# An antibody Fv against an Actinomycetes sigma subunit

The target is RNA polymerase subunit sigma from Actinomycetes, possibly a single domain of it.

Target sequence: MQRIVTLANAERAKAGCSPLRVNSRVQAAAQAHADDMAARNYYDHTSPDGSSAGDRMKRAGYRPGAWGENIHKSPKDPDTAMRDWMKSPGHRANILNCGYKDFGVGVNLSGNGPWWVQNFATKL

Starting Fv: VH: QVQLVQSGAEVKKPGASVKVSCKASGYDFNEGRIHWVRQAPGQGLEWMGYIFPNFGVAKYNEKFRGKATMTSDTSASTAYMELSSLRSDDTAVYYCARPSESSDGLAYWGQGTTVTVSS VL: DIVMTQSPSTLSASVGDRVTITCKASQDIFILLAWYQQKPGKAPKLLISDAYILESGVPSRFSGSGSGTEFTLTISSLQPDDFATYFCQQYFSSPYTFGQGTKLEIK

Backbone model:
């Protein structure tokens, strides 16, 4: 979702952070998690097999040194999802962590959602 | 809002078993993990494991494998932890807890269930 | 198992003091650490997640820092409500172990 990338980097610019760069492998991990949460109807950073966001990025071929994840369910548009994340201290802190360099967004618009995932990372 | 309400205190004899319940409300119980944490009298916190209610899949701290059995009833929005072959050193407060929406920090806690094992 | 060691075990302080509690991990846990406050007879309360992220509703006088193996919880100006026991917990790998606790007492 290009809109989520644009909005996240606007908030980072206000905080004095460099912009996040979309990484295709981080993006694939984020999208896979959004799809899995939708398909299996769960809402958790941990997949049912016990995998973390870091494990999912490794599976996608990215070597994370540092990583973070935001998830959200129910917002029907990216502006609402970003607004809700920025209101939440934990979610906001991930977006405003200047140490993260790579980014990926997953979106699943299934009727039991929508489902939103942000993955943040720095290469190992 | 998210609430976790646990069953009441239990007094048991050595060798018995006990099943502690944790009823969830304010969110979709099927969505995520319920953790169990114990605290012996005057002691610190010990992580026991978690269950994914929707899948019935549990992960145990090895220390409690064979002692604790974690189950759930999704139709009742309730997680359970059964302790078997009780000993006096199983005397503790047992908490259920749920992770934060932004991390794996345990943001929501039940009130605790005191289990006392005495001869 | 990752051992989490807190220091000090007990800390006496006065209202208004700056207080620092340390948690040391036996191996690198990145930032995957939480801090909890517990009062007698009550469930723990999450204060800080991911080493530095303040939980909603927690006063701004609380802060966390650290990564890797050494972490600190700081209370910038101690209030009467802050006298409690504090625990760290790692969630880098199972089992998700807690520190032994730090009791913060009124001087």
């Amino acid at each position: 979702m290009q809109r989520i990338v644009t909005l996240a980097n606007a908030e980072r610019a206000k905080a004095g952070c460099s912009p996040l760069r979309v990484n295709s492998r981080v993006q694939a991990a984020a999208q896979a998690h959004a799809d899995d949460m939708a398909a299996r109807n769960y809402y958790d950073h941990t997949s049912p097999d016990g995998s973390s966001a870091g494990d999912r990025m490794k599976r996608a071929g990215y070597r994370p040194g540092a990583w973070g994840e935001n998830i959200h369910k129910s917002p029907k548009d990216p502006d609402t999802a970003m607004r809700d994340w920025m209101k939440s201290p934990g979610h906001r802190a991930n977006i405003l962590n200047c140490g993260y360099k790579d980014f990926g967004v997953g979106v699943n618009l299934s009727g039991n959602g929508p489902w939103w995932v942000q993955n943040f990372a720095t290469k190992l | 809002q998210v609430q976790l309400v646990q069953s009441g205190a239990e007094v048991k004899k050595p060798g018995a078993s006990v099943k502690v319940s944790c009823k969830a409300s304010g969110y979709d119980f099927n969505e995520g993990r319920i953790h169990w944490v114990r605290q012996a009298p005057g002691q610190g916190l010990e992580w026991m494991g978690y269950i994914f209610p929707n899948f019935g899949v549990a992960k145990y701290n090895e220390k409690f494998r064979g002692k604790a059995t974690m189950t759930s009833d999704t139709s009742a929005s309730t997680a359970y932890m059964e302790l078997s072959s009780l000993r006096s050193d199983d005397t503790a407060v047992y908490y259920c807890a749920r992770p934060s929406e932004s991390s794996d920090g345990l943001a929501y806690w039940g009130q605790g269930t005191t289990v006392t094992v005495s001869s | 198992d990752i051992v989490m060691t807190q220091s000090p075990s007990t800390l006496s302080a006065s209202v208004g003091d700056r207080v620092t509690i340390t948690c040391k991990a036996s191996q690198d846990i990145f930032i995957l650490l939480a801090w909890y406050q517990q009062k007698p007879g009550k469930a723990p309360k999450l204060l800080i997640s991911d080493a530095y992220i303040l939980e909603s509703g927690v006063p701004s006088r609380f802060s966390g820092s650290g990564s890797g193996t050494e972490f600190t919880l700081t209370i910038s100006s101690l209030q009467p409500d802050d006298f409690a026991t504090y625990f760290c917990q790692q969630y880098f790998s199972s089992p998700y172990t807690f520190g032994q606790g730090t009791k913060l007492e009124i001087k």

The site spans a mostly loop segment from R40 to G50, strand residues including G65, A66, W67 and K73, and a largely helical patch from S88 to N94. Binder residues carry HC (heavy chain) or LC (light chain), numbered sequentially along each chain; unprefixed residues are the target's. All structures and outcomes come from prediction, not measurement.

## The heavy chain and the target loop

The first step, HC E31Q+G32Y+F52D with LC S56H, comes out far behind the start in the prediction. No reliable pose emerges. Aspartate may be unwelcome where HC F52 lay against acidic D44, but the swaps cannot be separated.

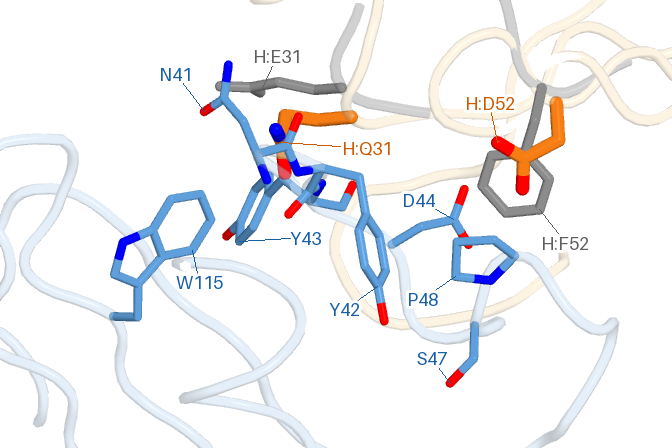
HC E31Q+F52D overlaid on the starting pose near Y43, D44 and P48, with old side chains gray, new ones orange and target residues blue. The close-ups each come from a single predicted structure, whose polar contacts are dashed; the discussion ignores those that don't recur across predictions.

HC E31M+S102D+D104L with LC L32K is a better predicted binder and becomes the current lead. HC M31 gives up a salt bridge to K73, keeps the backbone hydrogen bond to Y43, and extends its packing to N41, Y42 and W115. HC D102 gains a hydrogen bond to S88, while HC L104 rests on H45 and removes a negative charge beside D44. LC K32 lies on W67 as leucine did, and HC E101 loses its backbone bond to H45. Broader packing and less repulsion plausibly contribute together.

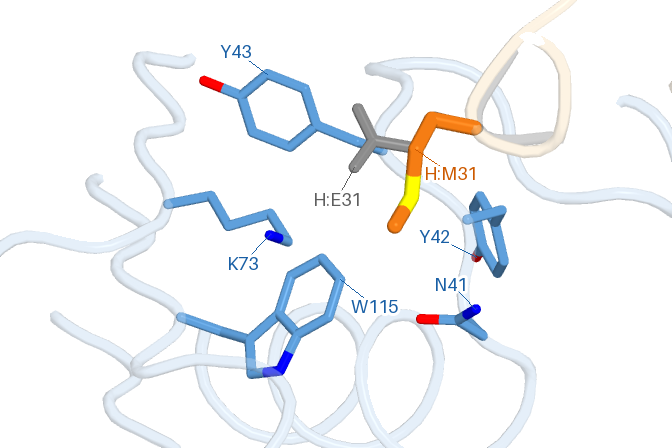
HC E31M beside N41, Y42, Y43, K73 and W115.

The single swap HC Y50L is far inferior by the score. The tyrosine only grazes T46 and G50, and the variant cannot be placed reliably. Contacts do not explain the loss; the ring may support neighboring binder loops.

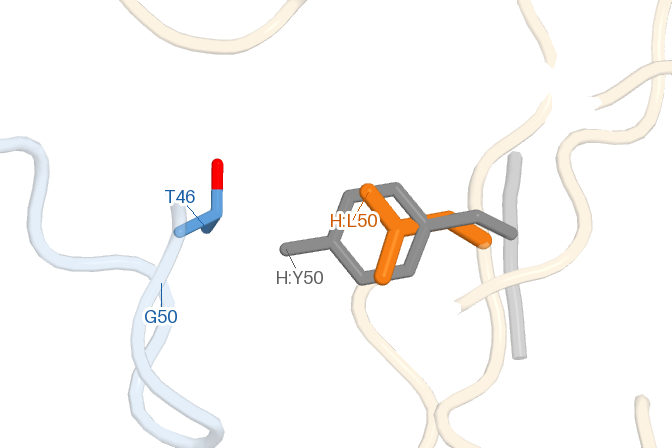
HC Y50L near T46 and G50.

HC N54R+E101P with LC I53V comes out far ahead in the prediction and is carried forward. HC R54 packs against N41 and bonds to its backbone, where asparagine bonded to that of R40. HC P101 stays against Y43 and restores the backbone bond to H45, perhaps by stiffening CDR-H3. LC V53 keeps P89 but releases A93. Elsewhere, HC F52 trades S47 for Y42, and LC K32 gains a hydrogen bond to the W67 backbone as LC F30 leaves that residue. No swap can be credited alone.

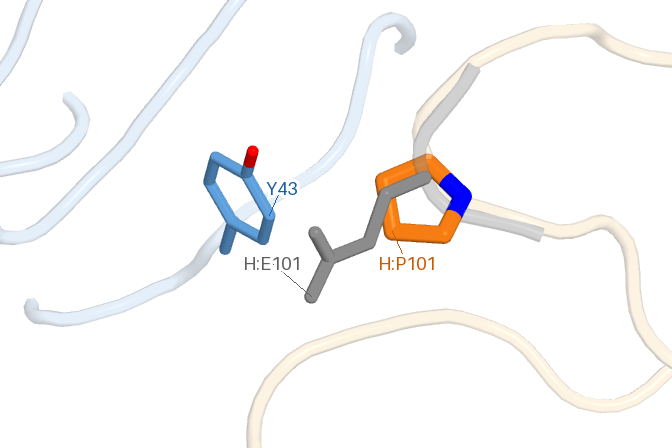
HC E101P beside Y43.

With HC M31P+R33S+D102N and LC V53E, the design is a much poorer predicted binder. It has no dependable pose. Proline lacks the amide hydrogen that may serve the backbone pairing with Y43, and serine cannot reproduce the salt bridge from HC R33 to D44.

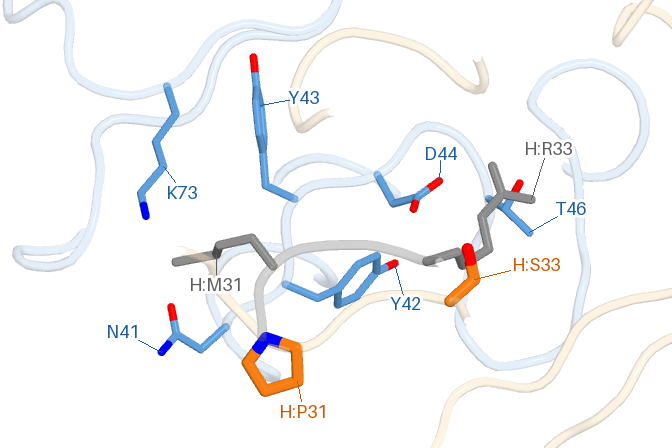
HC M31P+R33S near Y43, D44 and T46.

HC M31Y alone falls far behind the current lead in the prediction. The tyrosine still contacts Y42 and Y43 and adds a hydrogen bond to K73, but loses N41 and the backbone pairing with Y43. HC R33 loses its backbone bond to D44, and both it and HC F52 stop packing there. The bulky ring appears to push CDR-H1 out of register, a cost the new contacts do not repay.

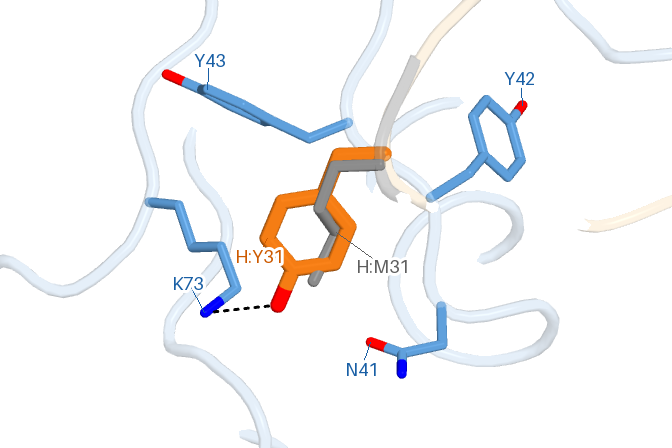
HC M31Y beside N41, Y42, Y43 and K73.

## CDR-L1 at the strand and CDR-H2 at the loop

The reversion LC K32L is far inferior by the score. Lysine both lies against W67 and hydrogen-bonds to its backbone; leucine's side chain cannot make that bond, and no trustworthy pose results. Leucine did pack there in the starting design, so the value of lysine probably depends on the other accumulated swaps.

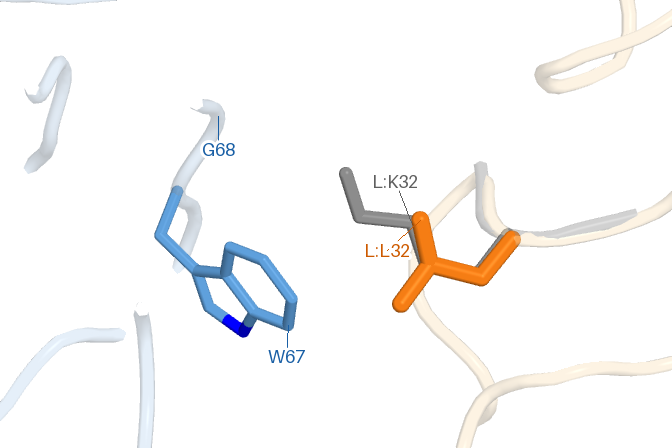
LC K32L overlaid on the earlier pose beside W67 and G68.

HC F52Y+F55W with LC K32V+L54Q gives a much poorer predicted binder. Its placement is uncertain. In the current lead, the two phenylalanines share Y42 and P48, and larger rings may crowd them. The step also removes LC K32, which could account for the drop by itself.

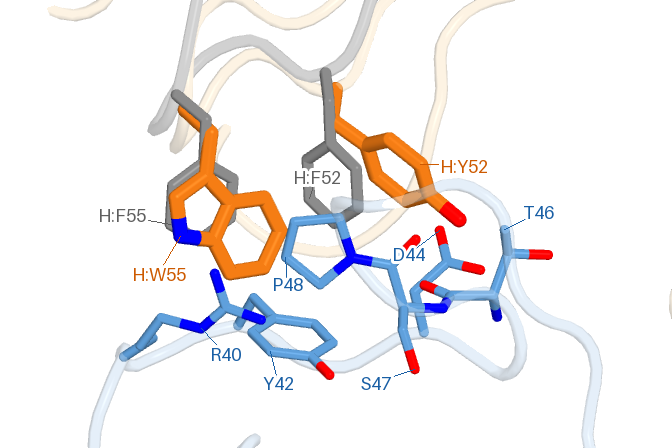
HC F52Y+F55W overlaid on the earlier pose near R40, Y42, D44 and P48.

Next, HC G32Q+R33S+F52S+F55R comes out far behind in the prediction. No convincing complex forms in the model. The swaps remove both aromatic rings on P48 and the arginine holding D44 and T46, probably stripping away much of the grip on this loop.

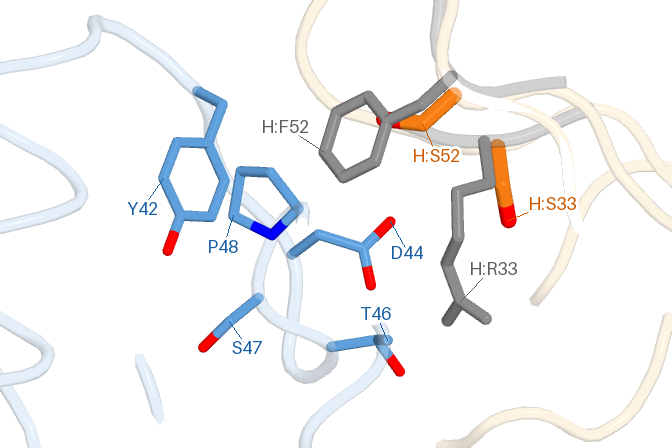
HC R33S+F52S overlaid on the earlier pose near Y42, D44, T46 and P48.

LC F30L is superior by the score and joins the current lead. Phenylalanine contacts A66 and Y100, whereas leucine settles on G65 and A66, and LC V53 regains A93. The smaller, branched side chain seems to fit the small residues of this strand more closely.

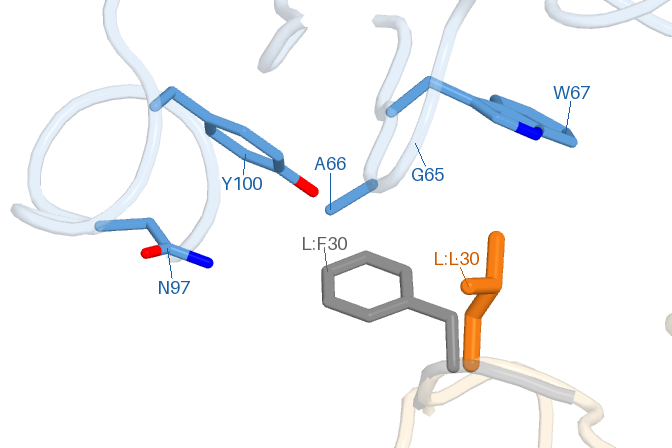
LC F30L near G65, A66, W67 and Y100.

## The helical patch and the neighboring loop

HC R33S+F55D+P101Q+D102H is a far poorer predicted binder. HC S33 still hydrogen-bonds to D44 but forfeits the salt bridge and the T46 contacts. HC D55 merely brushes P48, where phenylalanine covered R40, Y42 and P48, and HC R54 loses its bond to N41. HC Q101 adds hydrogen bonds to Y43 and H45, while HC H102 exchanges the S88 bond for a backbone bond to H45. These additions apparently cannot offset the lost charge pairing and aromatic packing.

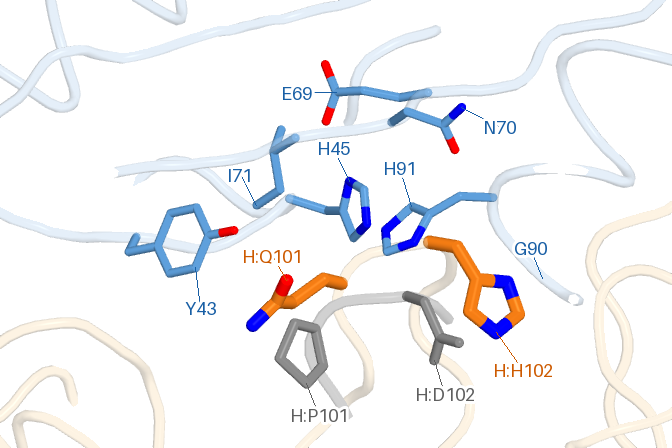
HC P101Q+D102H near Y43, H45, G90 and H91.

By the score, HC Y50F+F52D+R54K with LC Y52V is far inferior. Without a reliable pose, the cause is uncertain. HC F52D again puts an acid where a ring met D44, while the contacts of HC R54 with N41 and LC Y52 with A93 are also at risk.

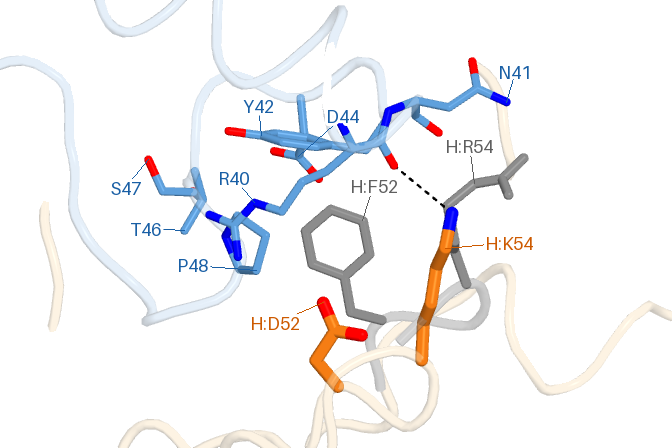
HC F52D+R54K near N41, Y42, D44 and P48.

LC K32I+Y52K+V53Y lands far behind in the prediction. This variant also lacks a settled pose. Isoleucine cannot supply lysine's hydrogen bond to W67, and added charge and bulk may suit the small, nonpolar P89 and A93 poorly.

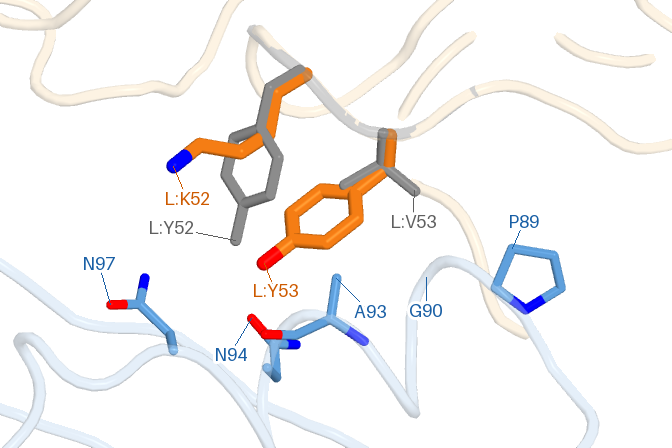
LC Y52K+V53Y overlaid on the earlier pose near P89, A93 and N97.

HC S100D+L104P+L106F with LC S93K comes out about level in the prediction, and the current lead stays. Proline loses the packing of HC L104 on H45, and the other positions make no lasting target contact before or after. That packing therefore looks dispensable, unless another swap compensates.

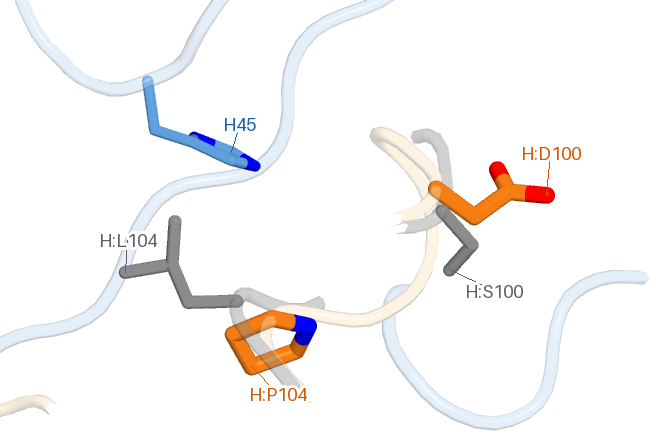
HC S100D+L104P near H45.

## The assembled interface

The best design carries HC E31M+N54R+E101P+S102D+D104L and LC F30L+L32K+I53V. It is a far better predicted binder than the start, with a confidently modelled interface.

Final Fv: VH: QVQLVQSGAEVKKPGASVKVSCKASGYDFNMGRIHWVRQAPGQGLEWMGYIFPRFGVAKYNEKFRGKATMTSDTSASTAYMELSSLRSDDTAVYYCARPSPDSLGLAYWGQGTTVTVSS VL: DIVMTQSPSTLSASVGDRVTITCKASQDILIKLAWYQQKPGKAPKLLISDAYVLESGVPSRFSGSGSGTEFTLTISSLQPDDFATYFCQQYFSSPYTFGQGTKLEIK

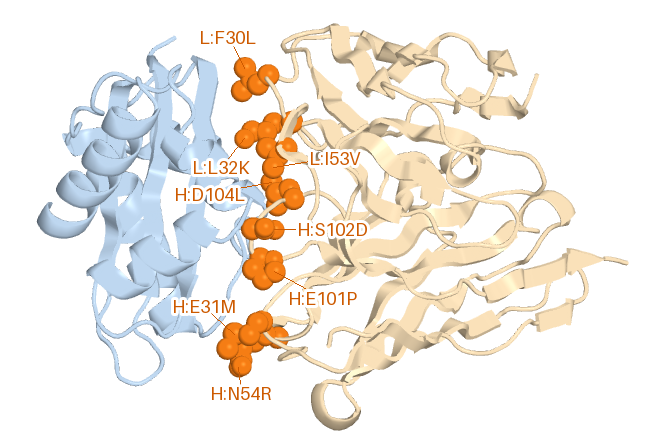
The final complex, with the target pale blue, the binder pale orange and side chains that differ from the start as orange spheres.

Along the target loop, the predictions favor a flexible hydrophobic residue at HC 31 that preserves backbone pairing with Y43, arginine at HC 33 against D44, and phenylalanines at HC 52 and 55 around Y42 and P48. HC R54 on N41, HC P101 by H91 and HC D102 on S88 complete this face, with an uncharged HC 104. Most of these preferences rest on grouped swaps. On the light chain, the predictions favor leucine at LC 30, lysine at LC 32 reaching the W67 backbone and, less certainly, a compact nonpolar residue at LC 53.

They disfavor tyrosine at HC 31, leucine in place of HC Y50, a purely aliphatic LC 32 in the improved design, and combinations that shorten HC R33 or put charged or small polar residues in place of the CDR-H2 phenylalanines.